# Mutating a minibinder against a DUF1579 protein

The target is a DUF1579 domain-containing protein from Erythrobacteraceae.

Target sequence: MAPQALAQEPPVENARPDADLPPLTEMKIVRSSRTDVPDTITVETAEIPGEPTRVHDQEGAERLMRNEGVTLQWNGLEERGPIWVGVTQSGHWSLVGGQKGEADGYLDLEGFITEIGEDYFVFSGTIKMLGTPDEDRFCRDTKQWRFEVTQNRSYYRLREFEWCDGLTDYIDIYFPPSLR

Starting minibinder: RIIFLKSGDIPIVFSNNPKGKGSKEEKREFFERFLSLILSAFLQNKKDSESEEEKKKIYEEFLSLFEEYLKENR

Predicted starting complex, target first:
């Protein structure tokens, strides 16, 4: 079984040349906010890690690359939200996604994965829980976060349960049960 | 889901399987932010040892990926 995507190649060299499109501004991250918040893009960006993601477990890397979405329990467990995970030749894994809840509340994650190990990964980024479960709730923090799989479940769960206020929050990132 | 881009100079591997309720616009916004992070990390680690032509080629592959995503989500 070749989990690293049938390709077998190291994840570093599967690029191919393709484009002759307009050049990018060579600089800042181009970002957009999905809210009416003033331009806070640069404030919300997690700092780019100086070192590539430490990948100690290829099965963990596969779980994240083939993730099946994210939930915060207040937003419902039946309709998972989208997560994009990816990596380039630099070896820096990125993760962006979230889950919209009732009304206008939502969960948002944006940042980098710094370490992937057996049944855990470390996320260095911003997590927001806005307007959920109550419309006046505003939780946001930027730091390193640890997610772990316990009891052979098919999801990683954030190991901080009350980081914002007195409510207990379960943030779960799922992967195919076949990869338990 | 995993989409592997077979670019000779850009090894981008990313998931392509967001389940979920988000509107096409919301999913697109996550994708744009994701691409911006990936590009920024890649460029920060592409030191001056890489030619400017190589960096430009990489930029253009990222733009192509983004434009294809926009077309797929219209």
């Amino acid at each position: 079984m070749a989990p690293q995507a049938l390709a077998q190649e190291p994840p570093v060299e599967n690029a191919r040349p393709d484009a002759d499109l307009p050049p990018l501004t060579e600089m800042k991250i181009v970002r957009s906010s999905r809210t009416d918040v003033p331009d806070t893009i640069t404030v919300e960006t997690a700092e780019i890690p100086g070192e590539p993601t430490r990948v100690h477990d290829q099965e963990g890397a596969e779980r994240l690359m083939r993730n099946e979405g994210v939930t915060l329990q207040w937003n419902g467990l039946e309709e998972r939200g989208p997560i994009w995970v990816g990596v380039t030749q630099s070896g820096h894994w990125s993760l962006v996604g979230g889950q919209k809840g009732e009304a206008d509340g939502y969960l948002d994650l944006e940042g980098f994965i710094t370490e992937i190990g057996e049944d855990y990964f470390v996320f260095s980024g911003t997590i927001k829980m806005l307007g959920t479960p109550d419309e006046d709730r505003f939780c946001r923090d930027t730091k390193q976060w640890r997610f772990e799989v316990t009891q052979n479940r098919s999801y990683y769960r954030l190991r901080e349960f009350e980081w914002c206020d007195g409510l207990t929050d379960y943030i779960d990132i799922y992967f195919p049960p076949s990869l338990r | 889901r995993i989409i592997f881009l077979k670019s000779g100079d850009i090894p981008i591997v990313f998931s392509n399987n967001p389940k979920g309720k988000g509107s096409k616009e919301e999913k697109r916004e996550f994708f744009e932010r994701f691409l911006s992070l990936i590009l920024s990390a890649f460029l920060q680690n592409k030191k001056d040892s890489e030619s400017e032509e190589e960096k430009k080629k990489i930029y253009e592959e990222f733009l192509s990926l983004f434009e294809e995503y926009l077309k797929e989500n219209r």

Every structure and binding effect described here comes from calculation, not experiment.

## Round 1: Ile38→Leu

Ile38→Leu makes essentially no predicted difference, so the starting design remains the reference, the best so far. In the binder's first helix, leucine keeps isoleucine's contacts with target Val87, Thr88 and Ser94 but loses Gly86. Either hydrophobic shape seems acceptable.

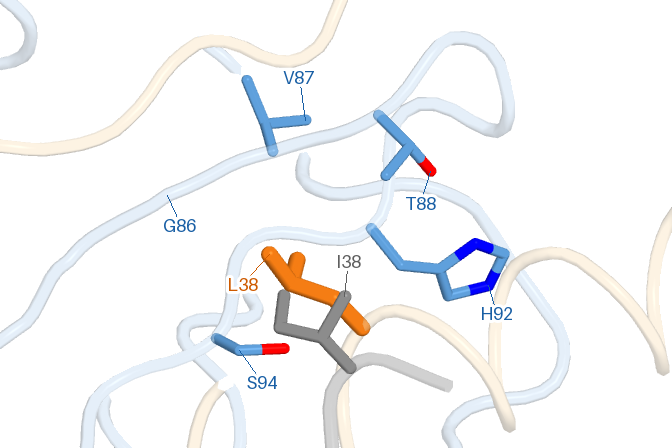
Ile38→Leu near target Val87, Thr88 and Ser94, with the old side chain gray, the new one orange and target residues blue. Dashes in these pictures mark polar contacts in a single prediction; only those that persist from model to model count as bonds in the text.

## Round 2: Phe4→Asn + Leu37→Glu

The calculation strongly disfavors Phe4→Asn + Leu37→Glu. No reliable binding arrangement emerges. Phe4, in the binder's first strand, has no stable target contact, whereas Leu37, in its first helix, lies against target Glu110, Gly111 and Phe112. Burying an acid beside Glu110 is plausibly costly, though losing Phe4 could also disturb the fold.

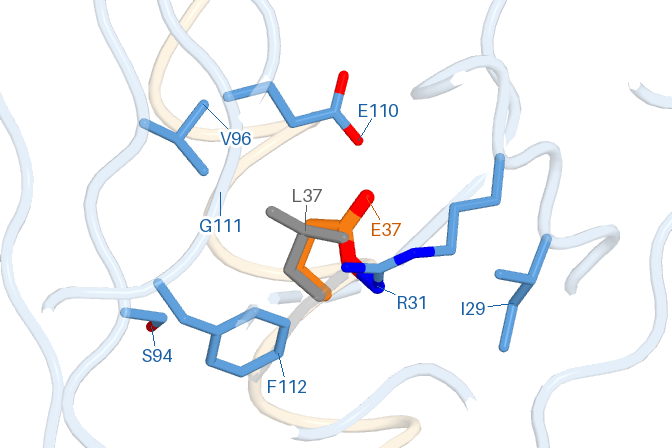
Leu37→Glu near target Glu110, Gly111 and Phe112.

## Round 3: Ile10→Ala + Asn45→Glu

Ile10→Ala + Asn45→Glu gives a poorer predicted binder. Position 10, in the second strand, hardly engages the target either way. Loop residue Asn45 hydrogen-bonds to target His92, while glutamate bonds to Thr88 and Ser90 instead. The binder shifts and its Glu26 loses a salt bridge to target Lys100, so the new bonds may not repay what is lost.

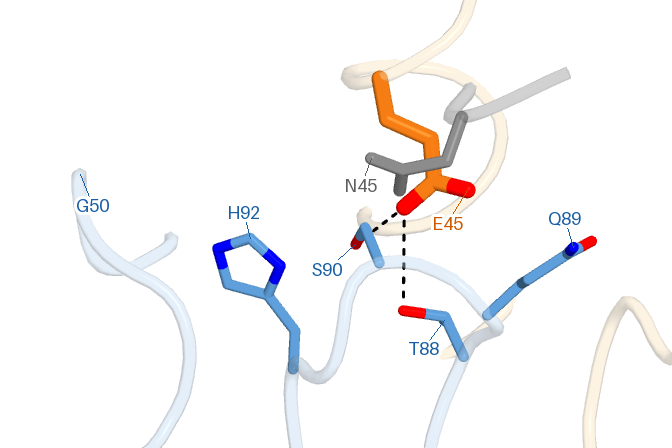
Asn45→Glu near target Thr88, Ser90 and His92.

## Round 4: Glu61→Ile + Tyr69→Phe

The predicted effect of Glu61→Ile + Tyr69→Phe is negative. Both sit in the binder's second helix, where position 61 makes no lasting target contact. Tyr69 rests on target Trp84 and phenylalanine does not, a possible cause that this pairing cannot isolate.

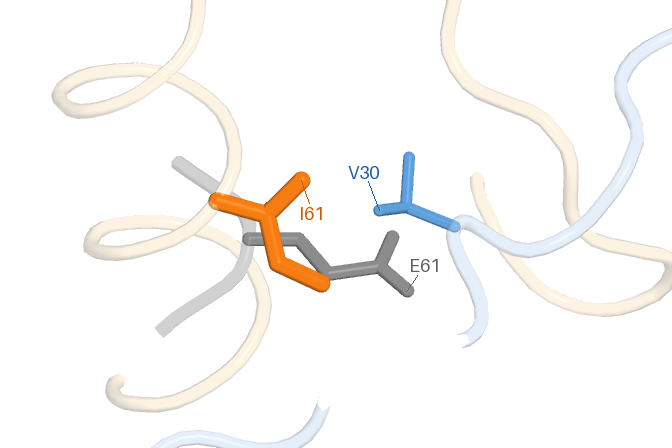
Glu61→Ile with target Val30, the old binder overlaid on the new pose.

## Round 5: Phe31→Tyr

Phe31→Tyr is predicted to destabilize the complex. Both rings reach from the first helix to target Trp84, but the binder moves and its Ala41 leaves target Phe112. The added hydroxyl may be awkward in this nonpolar contact.

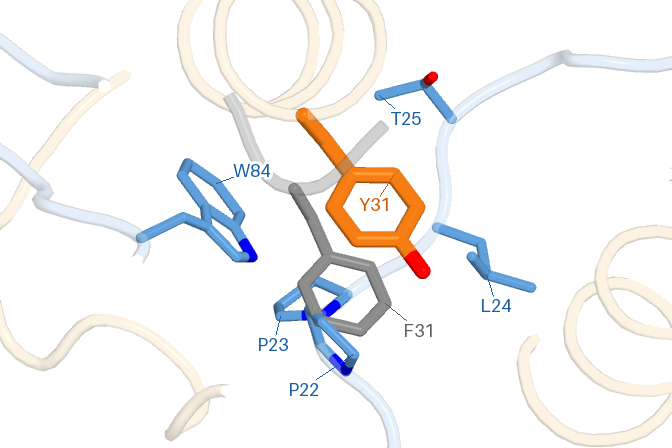
Phe31→Tyr near target Leu24 and Trp84.

## Round 6: Lys6→Gln + Arg33→Phe

Lys6→Gln + Arg33→Phe brings a large predicted loss. The model finds no convincing placement for the binder. Lys6, in the first strand, has no regular partner on the target. Arg33, in the first helix, lies on target Val96 and forms salt bridges with Asp108 and Glu110, which phenylalanine cannot replace.

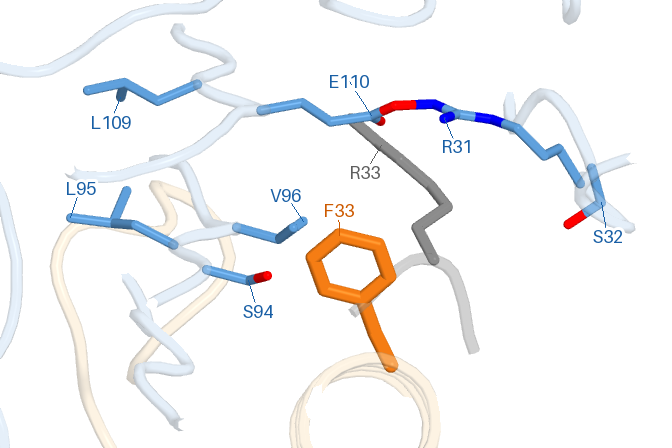
Arg33→Phe near target Val96 and Glu110, the variant overlaid on the earlier pose.

## Round 7: Arg33→Asn + Glu61→Val

Arg33→Asn + Glu61→Val is heavily disfavored by the calculation. Again, the binder's placement is uncertain. Asparagine is polar but short and uncharged, a poor substitute beside the target's two acids. Rounds 6 and 7 together suggest that Arg33 matters, although the accompanying mutations, here in the second helix, may contribute.

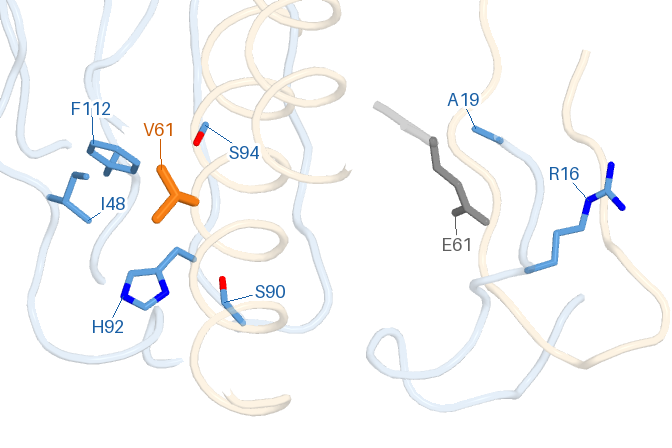
Glu61→Val with target Ile48, His92 and Phe112, the variant overlaid on the earlier pose.

## Round 8: Gly20→Ile + Phe34→Leu

Gly20→Ile + Phe34→Leu yields a much better predicted binder and becomes the reference. In the binder's loop, Gly20 only grazes the target, whereas isoleucine settles against Gly81 and Pro82. In the first helix, Leu34 retains phenylalanine's contacts with target Trp84, Val85, Gly86, Ser94 and Val96.

Binder Lys27 and Phe30 now also reach Trp84. Added loop packing and a smaller residue that lets the helix reseat could both help, but their shares are unknown.

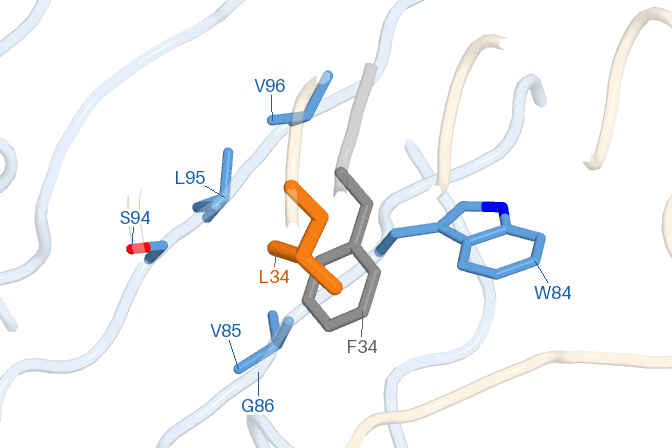
Phe34→Leu near target Trp84, Ser94 and Val96, the old binder overlaid on the new pose.

## Round 9: Ser15→Ala + Gly22→Met

Ser15→Ala + Gly22→Met is a predicted gain, and both mutations join the reference. In the second strand, alanine gives up serine's side-chain hydrogen bond to target Val85 but keeps the backbone pairing and the contact with Met65. Met22 gives a previously unengaged loop position a hold on target Pro82 and Trp84. That hydrophobic cover is a plausible, though unseparated, source of the gain.

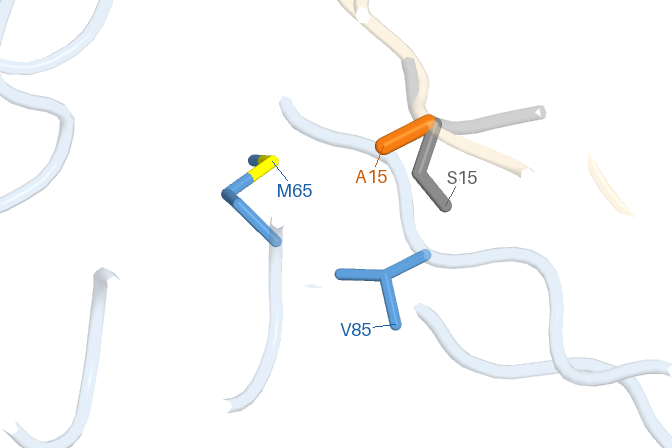
Ser15→Ala near target Met65 and Val85, the old binder overlaid on the new pose.

## Round 10: Asn16→Tyr

The calculation favors Asn16→Tyr, which is carried forward. This second-strand position touches target Trp84 before and after, but an aromatic ring probably offers tryptophan a broader surface than an amide does. As the binder shifts, its Arg1 also gains a salt bridge to target Asp18.

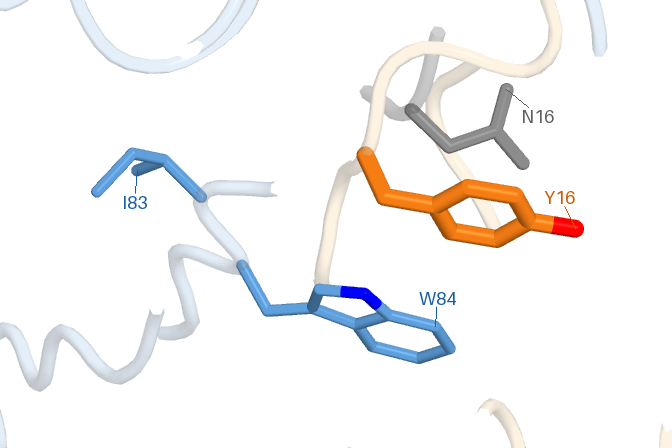
Asn16→Tyr near target Ile83 and Trp84.

## Round 11: Phe4→Arg + Glu26→Val

For Phe4→Arg + Glu26→Val, the predicted effect is strongly negative. Phe4 only brushes target Pro11 and Leu24, and arginine finds no lasting partner. Valine in the first helix removes Glu26's salt bridge to target Lys100, and the Arg1 bridge also disappears. Lost charge pairing or a disturbed binder fold could be responsible.

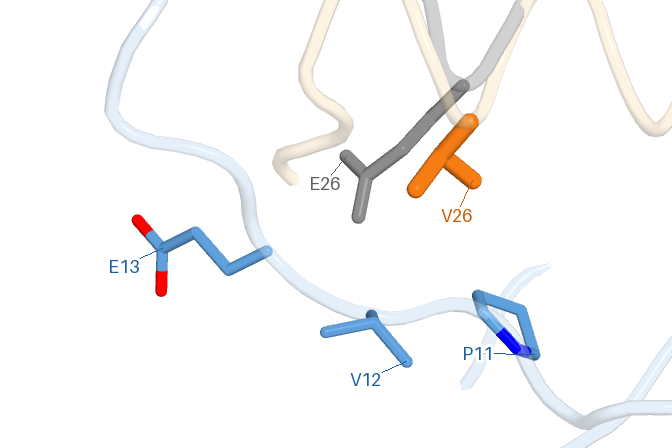
Glu26→Val with target Pro11, Val12 and Glu13, the old binder overlaid on the new pose.

## Round 12: Pro11→Ala + Lys56→Arg

Pro11→Ala + Lys56→Arg makes a far poorer predicted binder. No dependable complex is modelled. Binder Pro11, in the second strand, sits against target Gln89 and hydrogen-bonds through its backbone to Thr88. Lys56, in the second helix, merely skims target Asp39 and is replaced conservatively, so losing proline's rigidity seems the likelier cause.

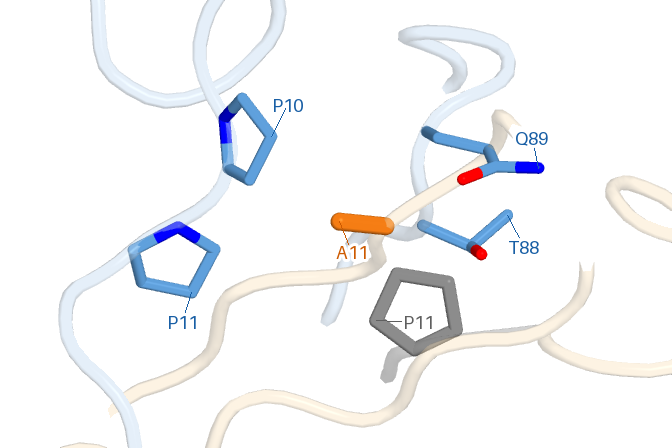
Pro11→Ala near target Thr88 and Gln89, the variant overlaid on the earlier pose.

## Round 13: Leu34→Lys + Tyr69→Val

Leu34→Lys + Tyr69→Val is predicted to destabilize the complex severely. Leu34 spans target Trp84 to Gly86 and Ser94 to Val96, while lysine retains only Val96. A charge probably suits this largely nonpolar patch badly. Val69 also loses the contact that tyrosine now makes with target Leu21.

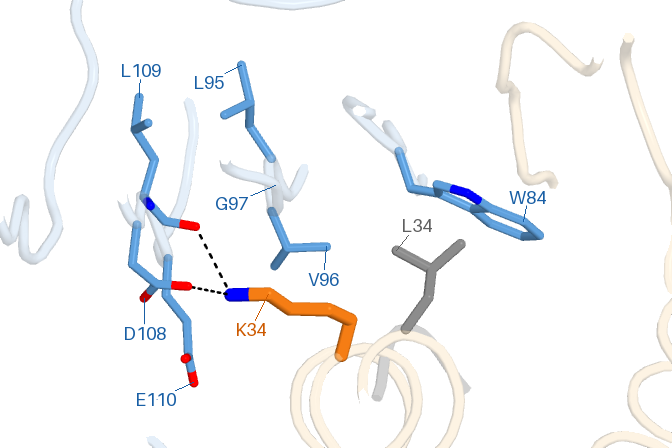
Leu34→Lys near target Trp84, Leu95 and Val96.

## Round 14: Arg1→Met + Tyr69→Phe

Arg1→Met + Tyr69→Phe leaves predicted binding about level, and the reference stands. The binder's first residue loses its salt bridge to target Asp18, and position 69 leaves target Leu21. Both contacts appear dispensable, although a new bridge from binder Glu72 to target Lys28 may compensate.

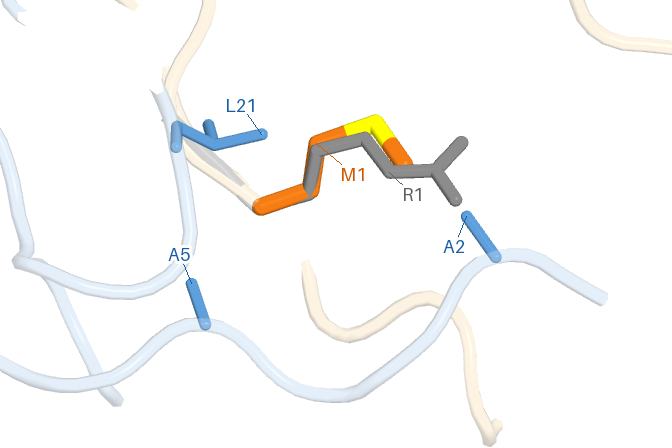
Arg1→Met with target Ala2, Ala5 and Leu21, the old binder overlaid on the new pose.

## Round 15: Phe31→Ile + Leu65→Val

A large predicted loss follows Phe31→Ile + Leu65→Val. Ile31 still touches target Trp84, and position 65, in the second helix, has no steady target contact either way. However, binder Phe14 leaves Trp84 and binder Phe42 leaves target Thr88. The smaller, branched side chains may alter the core that positions these residues.

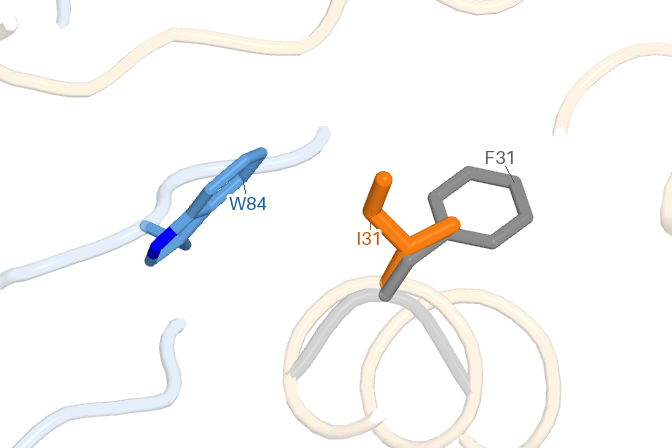
Phe31→Ile beside target Trp84, the old binder overlaid on the new pose.

## Round 16: Ala15→Glu

Ala15→Glu is sharply disfavored by the calculation. The binder no longer docks with confidence. Ala15 lies against target Met65 where the binder's strand pairs with target Val85. Since serine and alanine both fit, glutamate is probably too large or too charged.

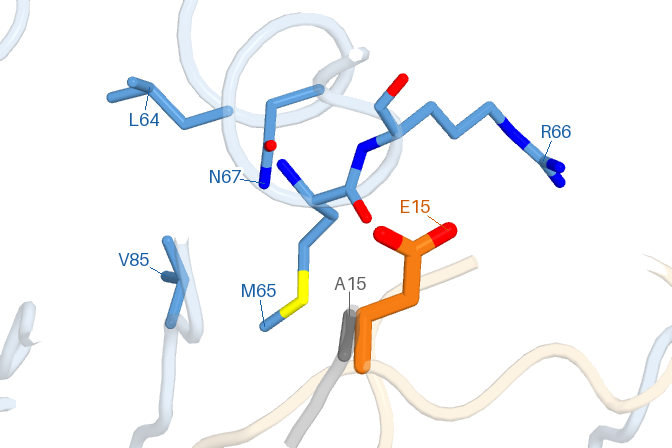
Ala15→Glu near target Met65 and Val85, the variant overlaid on the earlier pose.

## The resulting design

The best design comes from round 10 and carries Ser15→Ala + Asn16→Tyr + Gly20→Ile + Gly22→Met + Phe34→Leu. It is a far better predicted binder than the start, with a confidently modelled interface.

Final sequence: RIIFLKSGDIPIVFAYNPKIKMSKEEKREFFERLLSLILSAFLQNKKDSESEEEKKKIYEEFLSLFEEYLKENR

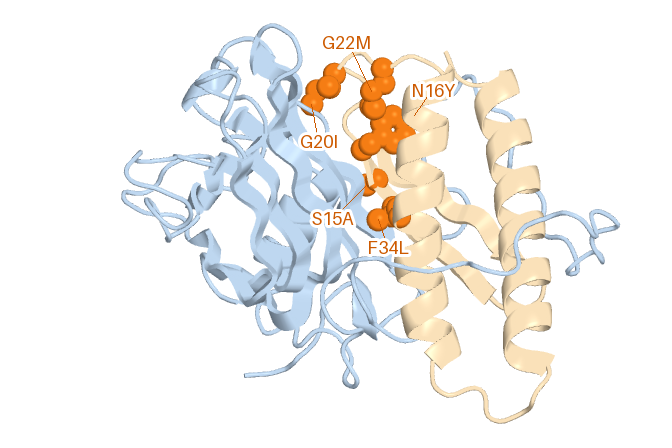
The final complex, with the target pale blue, the binder pale orange and side chains that differ from the start as orange spheres.

## What this target wants

The predictions favor hydrophobic cover around target Pro82 and Trp84, supplied by binder Phe14, Tyr16, Ile20, Met22, Phe30 and Phe31. They also favor a strand whose backbone pairs with target Val85 and Val87, with a small residue at binder position 15 and probably proline at 11.

Along the first helix, the favored pattern is leucine at 34 and 37, isoleucine or leucine at 38, Arg33 facing target Asp108 and Glu110, and Glu26 facing target Lys100.

The calculations argue against glutamate at binder position 15 and tyrosine at 31. Less certainly, because the evidence comes from paired mutations, they discourage charges at 34 and 37, smaller core residues at 31 and 65, and removal of the Arg33 or Glu26 salt bridges.